Engineer: The target is a PUM-HD domain-containing protein from Sesamum, and its site mixes greasy leucines and isoleucines with charged aspartates and an arginine. How does a binder cover the hydrocarbon without stranding the charges away from water? We start from a helical minibinder of 83 residues.

Target sequence: MLVDECEGPQLDSLVGRILSRGKYFLSAAFAKKGAISIIKLIRKVKKSSPHAMAMTTVLSTRFMDIMTHPTTRDVILQCLILFPRQPNEVLYEKVILHFHDLAIDEVGCGSLIYCIALIGGDQRVRLLDQIADVSDFLLYDPYGNYVVQNLLGLNNESAAK

Starting binder: HKTMGEKNAETFRELFDVFDRRLIKKGKDKEVEALKDLKKRFLDALSIVVNSKDKKEKEKAHKEAFVYLAELFFLRKKALASN

Co-folded model of the target and the binder:
Amino acid sequence: MLVDECEGPQLDSLVGRILSRGKYFLSAAFAKKGAISIIKLIRKVKKSSPHAMAMTTVLSTRFMDIMTHPTTRDVILQCLILFPRQPNEVLYEKVILHFHDLAIDEVGCGSLIYCIALIGGDQRVRLLDQIADVSDFLLYDPYGNYVVQNLLGLNNESAAK
Amino acid sequence: HKTMGEKNAETFRELFDVFDRRLIKKGKDKEVEALKDLKKRFLDALSIVVNSKDKKEKEKAHKEAFVYLAELFFLRKKALASN
């Protein structure tokens, strides 16, 4: 993919293909080099809400497969970091919907930590309400505990659970 | 302009606001009041984790913060289950 060479009308055409053929885009996201190319595209379109919205909409259809994959998760995480709030709302709805499944997953728990740091607005309140509701389960699950310990300041540090 | 530790402390304060809202809706205002001291102990311990330069002090505070948080979640769950 020649993302670095696409500008203006060429970029609009590429994003239009992504919107109409999301299965090909998603297949590329799970390929090692495809994910890198998609992250470059995210950086190029980050200032355009229509392009960002098209991408997050497509990514949301395989949200859990992506967020629990050790390398592909970076595609969504870069969207959350680089895009404005509005295009990312569809992804944050998936975070809230799948909170429990993310929290107990070996890869997903790390993805969730980034989501907690980045989520804002009324979606943040809703996510925190979910955390409050399942708090004792979260504290004692091996991966849920890691999320809690990270929030308490456990970075790369020695305190055991 | 906040550190990760300061952002995490803010997250816990927001969590406690949501935490209390559910209790207040169920008429458990006394329970919210009863938990205030434990929340303060938790946030004080977390502040030590974030700000102290003494490794032993940070480790002790970290363990205390986890215990207080576990107690807060337990007591909240108990309060929500009671009539």
């Amino acid at each position: 993919m020649l993302v670095d060479e696409c500008e203006g009308p060429q970029l609009d055409s590429l994003v239009g293909r992504i919107l109409s053929r999301g299965k090909y885009f998603l297949s590329a996201a799970f390929a090692k080099k495809g994910a890198i190319s998609i992250i470059k595209l995210i950086r190029k379109v980050k200032k355009s809400s229509p392009h960002a919205m098209a991408m997050t909409t497509v990514l949301s259809t395989r949200f859990m497969d992506i967020m629990t994959h050790p390398t592909t998760r970076d595609v969504i995480l870069q969207c959350l970091i680089l895009f404005p709030r509005q295009p990312n709302e569809v992804l944050y709805e998936k975070v809230i919907l799948h909170f429990h499944d993310l929290a107990i997953d070996e890869v997903g728990c790390g993805s969730l930590i980034y989501c907690i740091a980045l989520i804002g607005g009324d979606q943040r309140v809703r996510l925190l309400d979910q955390i409050a509701d399942v708090s004792d389960f979260l504290l004692y699950d091996p991966y849920g505990n890691y999320v809690v310990q990270n929030l308490l300041g456990l970075n790369n540090e020695s305190a055991a659970k | 302009h906040k550190t990760m530790g300061e952002k995490n402390a803010e997250t816990f304060r927001e969590l406690f606001d949501v935490f209390d809202r559910r209790l207040i809706k169920k008429g458990k205002d006394k329970e919210v009041e009863a938990l205030k001291d434990l929340k303060k102990r938790f946030l004080d311990a977390l502040s030590i984790v974030v700000n102290s330069k003494d490794k032993k002090e940070k480790e002790k505070a970290h363990k205390e913060a986890f215990v207080y948080l576990a107690e807060l979640f337990f007591l909240r769950k108990k309060a929500l289950a009671s009539n």

Analyst: Each substitution bears on that question. The structures and outcomes here are all computed, with no binding measured.

Engineer: If the binder's Leu69Pro variant were made, would it lose grip on the target?

Analyst: Yes, its predicted grip loosens greatly. Leu69, in binder helix 3, only grazes target Leu139, Val148 and Leu152, yet with proline the binder has no reliable placement. Proline lacks a backbone amide hydrogen and may disrupt the helix.

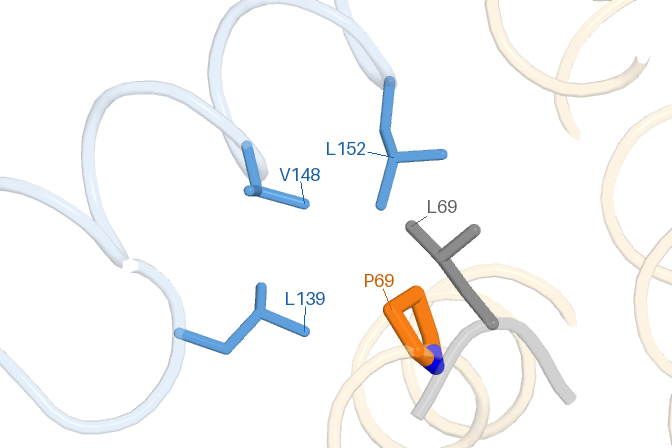
Leu69Pro, with the old side chain in gray, the new in orange, and target Leu139, Val148 and Leu152 in blue. These views use one predicted model apiece and draw its polar contacts as dashes; only those that persist from model to model count as bonds in the text.

Engineer: Is Leu69Glu bad news for binding?

Analyst: Yes, very bad news in the prediction. Again no convincing complex forms. Glutamate suits helices, so the likely trouble is a charge beside those three nonpolar target residues.

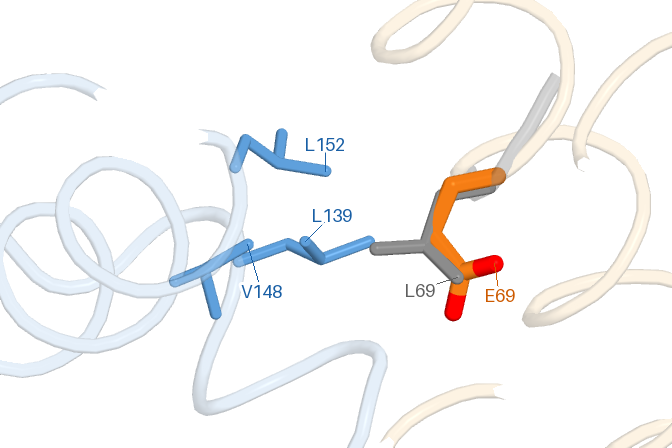
Leu69Glu, overlaid on the earlier design's pose, with target Leu139, Val148 and Leu152.

Engineer: Does Asn8Thr/Glu14Asn lose affinity?

Analyst: Yes, much of the predicted affinity is lost. In binder helix 1, Asn8 originally hydrogen-bonds to the backbone of target Leu151, and Glu14 forms a salt bridge with target Arg124. The variant cannot be placed with confidence. Removing the charge could matter, but neither substitution is tested alone.

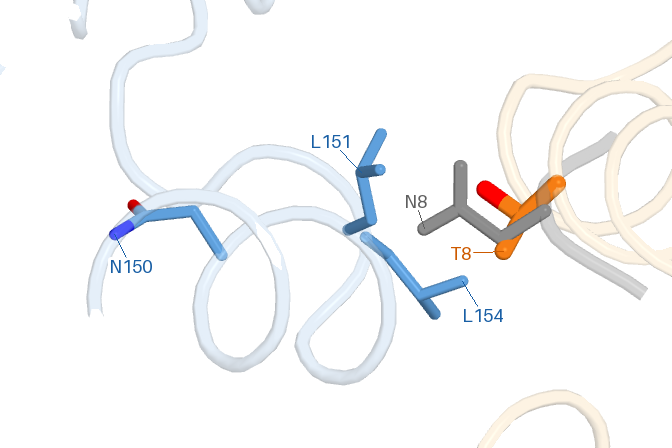
Asn8Thr with target Asn150, Leu151 and Leu154.

Engineer: After Leu46Val, does binding go down?

Analyst: Yes, modelled binding goes down. Leu46, in binder helix 2, rests against target Leu152. The shorter valine hardly reaches it, which probably loosens the packing.

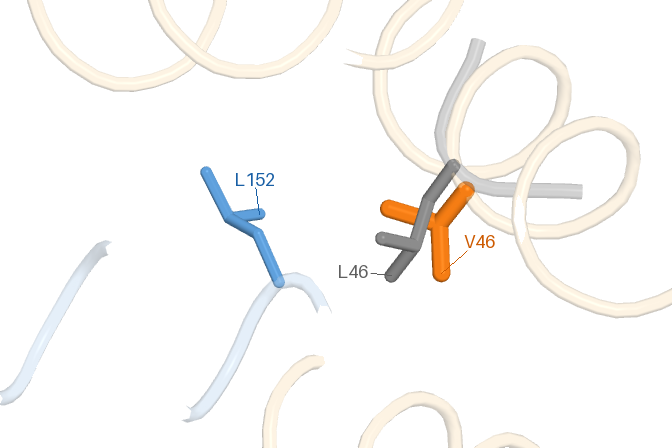
Leu46Val with target Leu152.

Engineer: What is your estimate: does Asn8Phe/His62Tyr strengthen, weaken or preserve binding?

Analyst: It weakens binding sharply, by this estimate. Binder His62, in helix 3, hydrogen-bonds to target Gln149 and lies against Leu152, while binder Asn8 has its backbone bond to target Leu151. With larger aromatic groups at both positions, no dependable arrangement emerges. Either substitution, or both, could be responsible.

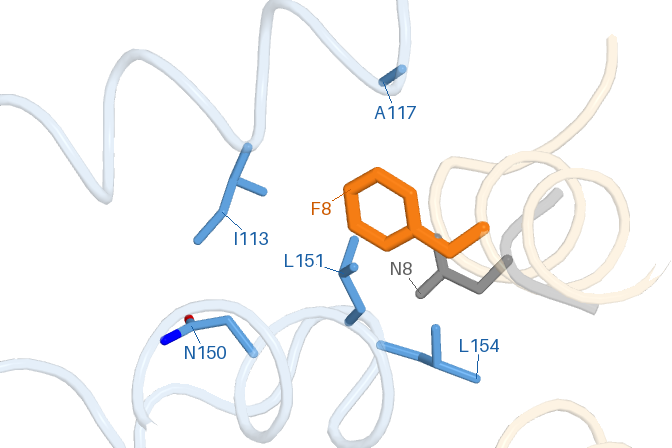
Asn8Phe with target Ile113, Ala117, Asn150, Leu151 and Leu154.

Engineer: Would Glu59Tyr/Phe66Val lose grip?

Analyst: Yes, its computed grip loosens greatly. In binder helix 3, Glu59 only brushes target Ser158, whereas Phe66 sits against Leu139, Gln149 and Leu152. The variant's placement is uncertain. Loss of the phenyl ring is a plausible cause, though the pair does not isolate it.

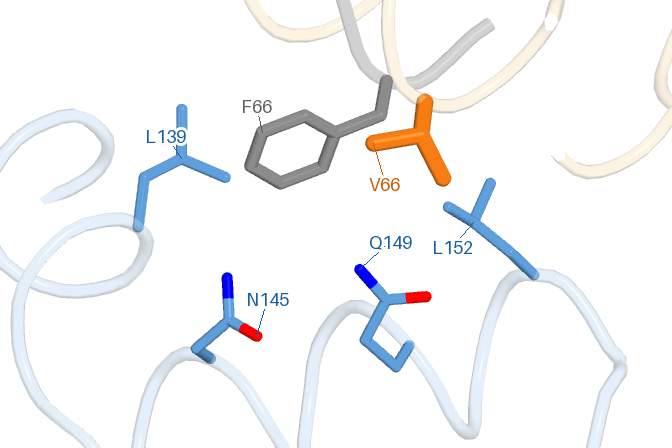
Phe66Val with target Leu139, Asn145, Gln149 and Leu152.

Engineer: Is Val18Lys bad news for binding?

Analyst: Yes, the prediction is far worse. Val18, in binder helix 1, contacts target Leu128 and Asp129. Lysine might seem a partner for that aspartate, but the binder finds no settled position. A long, charged side chain may fit poorly beside the leucine.

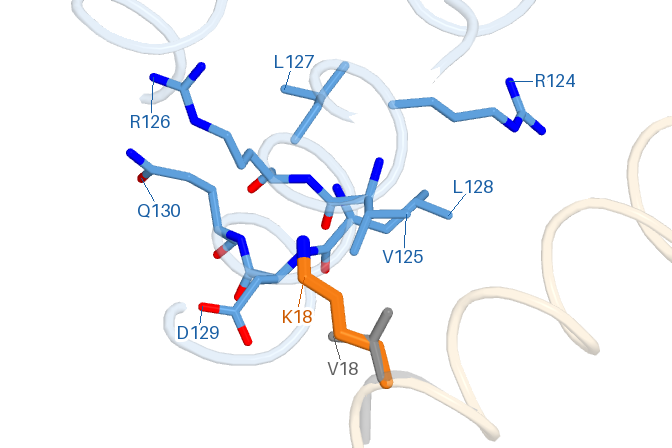
Val18Lys, overlaid on the earlier design's pose, with target Arg124 through Gln130.

Engineer: Does His62Gln lose affinity?

Analyst: Yes, predicted affinity is lost. Glutamine touches target Leu154 but gives up histidine's hydrogen bond to Gln149 and its contact with Leu152. The ring seems better shaped to do both jobs. The starting binder remains the best design so far.

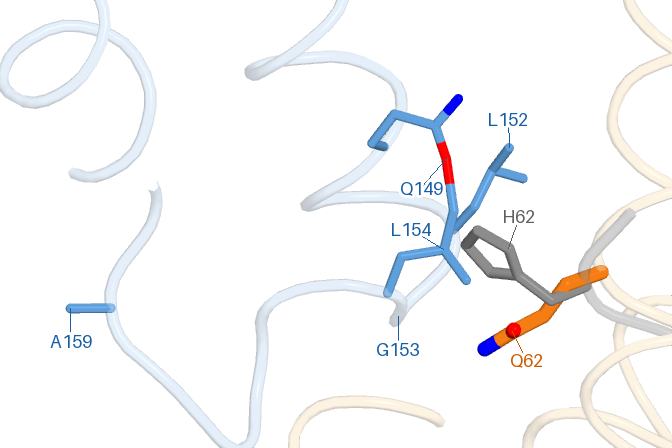
His62Gln with target Gln149, Leu152 and Leu154.

Engineer: After Arg76Tyr, does binding go down?

Analyst: No, modelled binding goes up by a large margin. Arg76, in binder helix 3, hydrogen-bonds to the backbone of target Ala132, while tyrosine makes no lasting target contact. Elsewhere, binder Met4 meets target Ala117, binder Arg22 bonds to the backbone of target Asp129, and target Leu128 trades binder Leu15 for Glu14. The binder may settle differently, but these contacts do not clearly explain the gain. Tyr76 is carried forward.

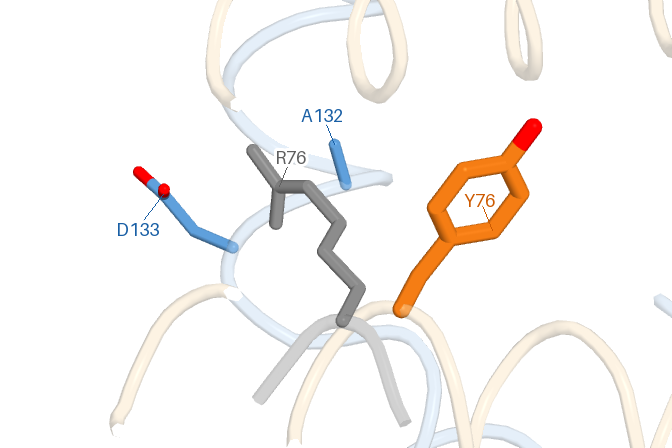
Arg76Tyr with target Ala132 and Asp133.

Engineer: Against that design, does Asn8Ile/Val18Asn strengthen, weaken or preserve binding?

Analyst: It weakens binding greatly, by the computed estimate. Binder Ile8 touches target Leu151 and Leu154 but lacks the backbone hydrogen bond, and binder Asn18 swaps packing against target Asp129 for a hydrogen bond. Despite new contacts with target Tyr114 and Asn155, binder Leu46 and Leu69 both leave target Leu152, which may be the greater cost.

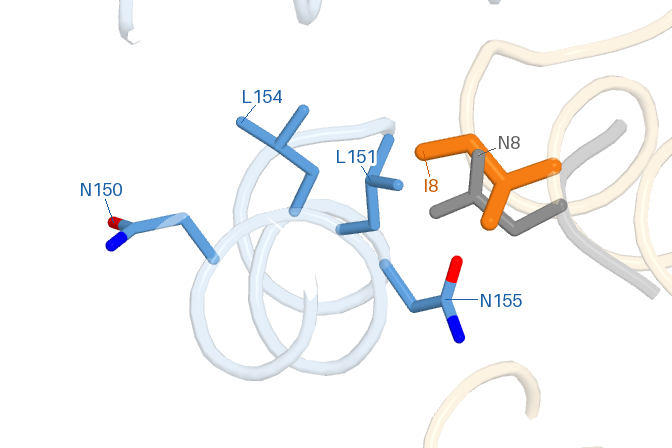
Asn8Ile with target Asn150, Leu151, Leu154 and Asn155.

Engineer: Would Leu46Ala lose grip?

Analyst: Yes, its expected grip loosens severely. Alanine no longer holds target Leu152, and binder Val18 also loses target Asp129. Together with valine, this suggests that position 46 needs enough reach.

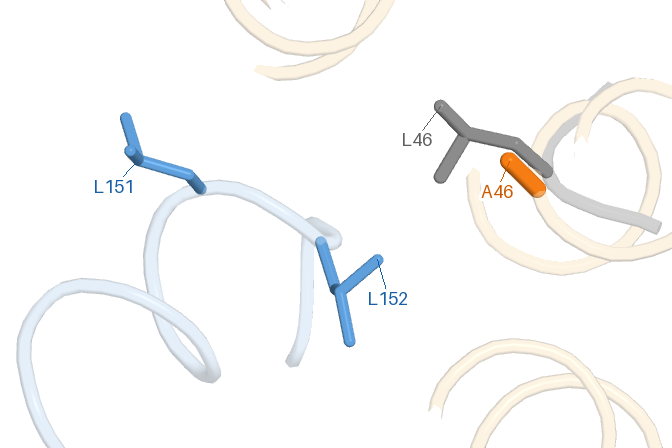
Leu46Ala with target Leu151 and Leu152.

Engineer: Is Thr11Phe bad news for binding?

Analyst: No, it is predicted to be good news. Thr11, in binder helix 1, hydrogen-bonds to target Arg124. Phenylalanine instead nestles among target Ile116, Leu128, Ile131 and Leu151, and burying that hydrocarbon probably outweighs the lost bond. Phe11 joins Tyr76 in the best design so far.

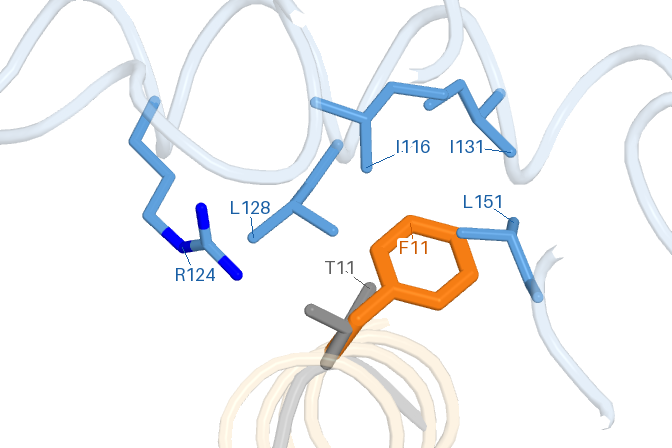
Thr11Phe with target Ile116, Arg124, Leu128, Ile131 and Leu151.

Engineer: Does Asn8Phe/Phe74Lys lose affinity?

Analyst: No, it gains predicted affinity, and both substitutions are kept. Binder Phe8 gives up the backbone hydrogen bond but covers target Ile113 and Ala117 as well as Leu151. In binder helix 3, Phe74 has no persistent target contact, and Lys74 just skims target Leu139 and Tyr140. Neither earns the credit alone. Phe8 also appears in the unfavorable pairing with Tyr62, so its partner or the surrounding design seems to matter.

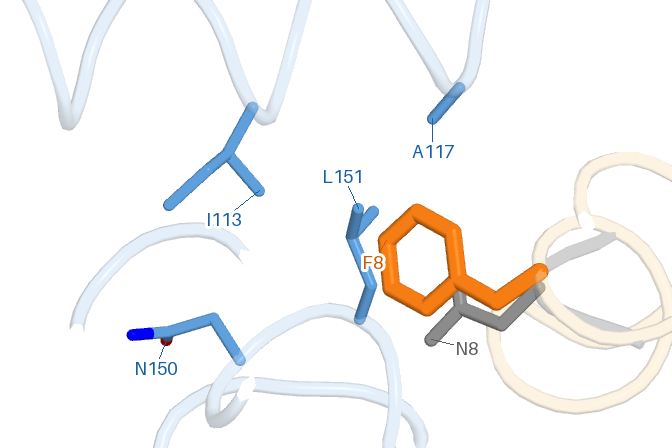
Asn8Phe with target Ile113, Ala117, Asn150 and Leu151.

Engineer: After Leu15Met/Phe19Asp, does binding go down?

Analyst: Yes, computed binding falls steeply. In binder helix 1, Leu15 presses on target Ile131 and Ala132, and Phe19 on Ala132. Both replacements make only faint contact, and binder Phe66 and Ala70 lose target Leu139. An acid beside this nonpolar patch is probably costly, though methionine may contribute.

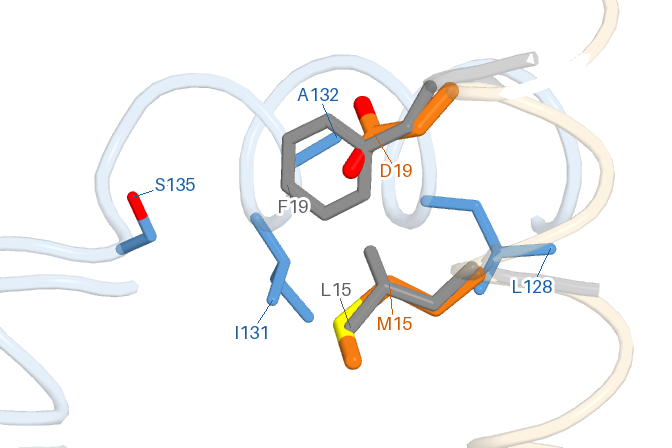
Leu15Met/Phe19Asp with target Leu128, Ile131, Ala132 and Ser135.

Engineer: Does Lys74Tyr/Lys77Ala strengthen, weaken or preserve binding?

Analyst: It weakens binding, by this prediction. Binder Tyr74 skims the same residues as the lysine, while Ala77, also in helix 3, loses the salt bridge to target Asp136. Binder Phe66 and Ala70 again leave target Leu139. The missing charge pair is a reasonable suspect, but it is not isolated.

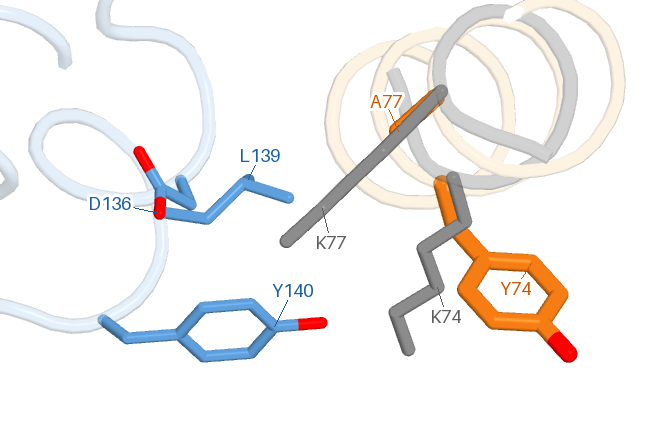
Lys74Tyr/Lys77Ala with target Asp136, Leu139 and Tyr140.

Engineer: Would Leu46Phe lose grip?

Analyst: No, its predicted grip stays about the same. Phenylalanine reaches target Leu152 as leucine does, consistent with a need for sufficient nonpolar bulk. Contacts appear with target Tyr114 and Asn145, while some with Leu139 disappear. Leu46 stays.

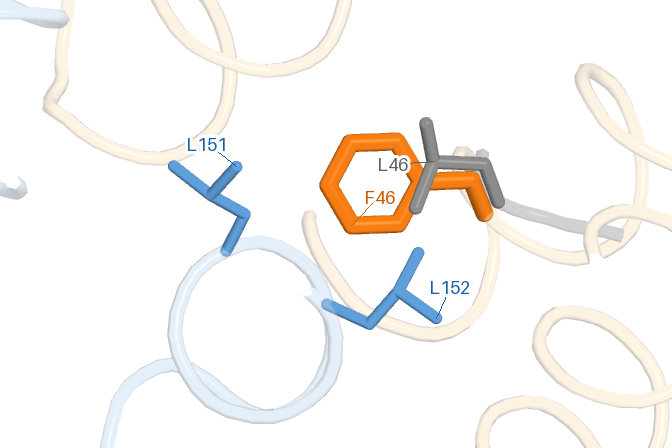
Leu46Phe with target Leu151 and Leu152.

Engineer: Which design is best overall?

Analyst: The one carrying Asn8Phe/Thr11Phe/Phe74Lys/Arg76Tyr. It is predicted to bind far better than the start, with a confidently modelled interface.

Final binder: HKTMGEKFAEFFRELFDVFDRRLIKKGKDKEVEALKDLKKRFLDALSIVVNSKDKKEKEKAHKEAFVYLAELFKLYKKALASN

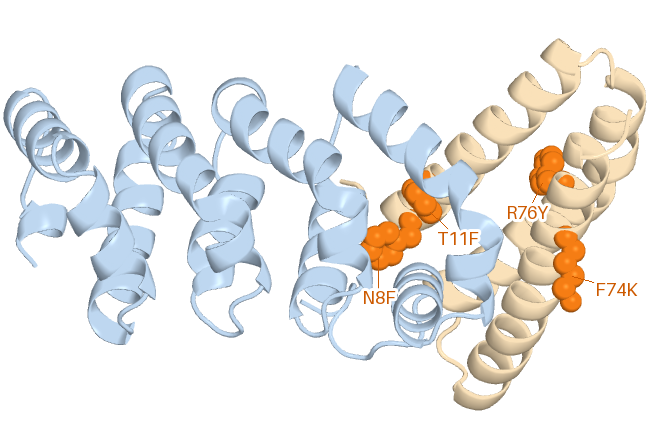
The final complex, with the target in pale blue, the binder in pale orange and side chains that differ from the start as orange spheres.

Engineer: What does this target want from a binder?

Analyst: The predictions favor a broad nonpolar face. On binder helix 1, Phe8, Phe11, Leu15, Val18 and Phe19 cover the target patch around Ile113, Ile116, Leu128, Ile131, Ala132 and Leu151. Binder Phe12, Phe42, Leu46, Phe66 and Leu69 surround target Leu152, with leucine or phenylalanine serving at 46, while binder Phe66, Ala70 and Phe73 cover target Leu139.

They also favor matched polar partners around that face: binder Glu14 with target Arg124, binder Arg22 with target Asp129 and Asp133, binder Lys77 with target Asp136, and binder His62 with target Gln149. Tyrosine is preferred to arginine at binder position 76, for reasons that remain unclear.

In the binder, they argue against shrinking Leu46, proline or glutamate at 69, lysine at 18 and glutamine at 62. Less certainly, because the evidence comes from paired substitutions, they also disfavor trimming Phe66, placing an acid at 19, and removing the charge of Glu14 or Lys77.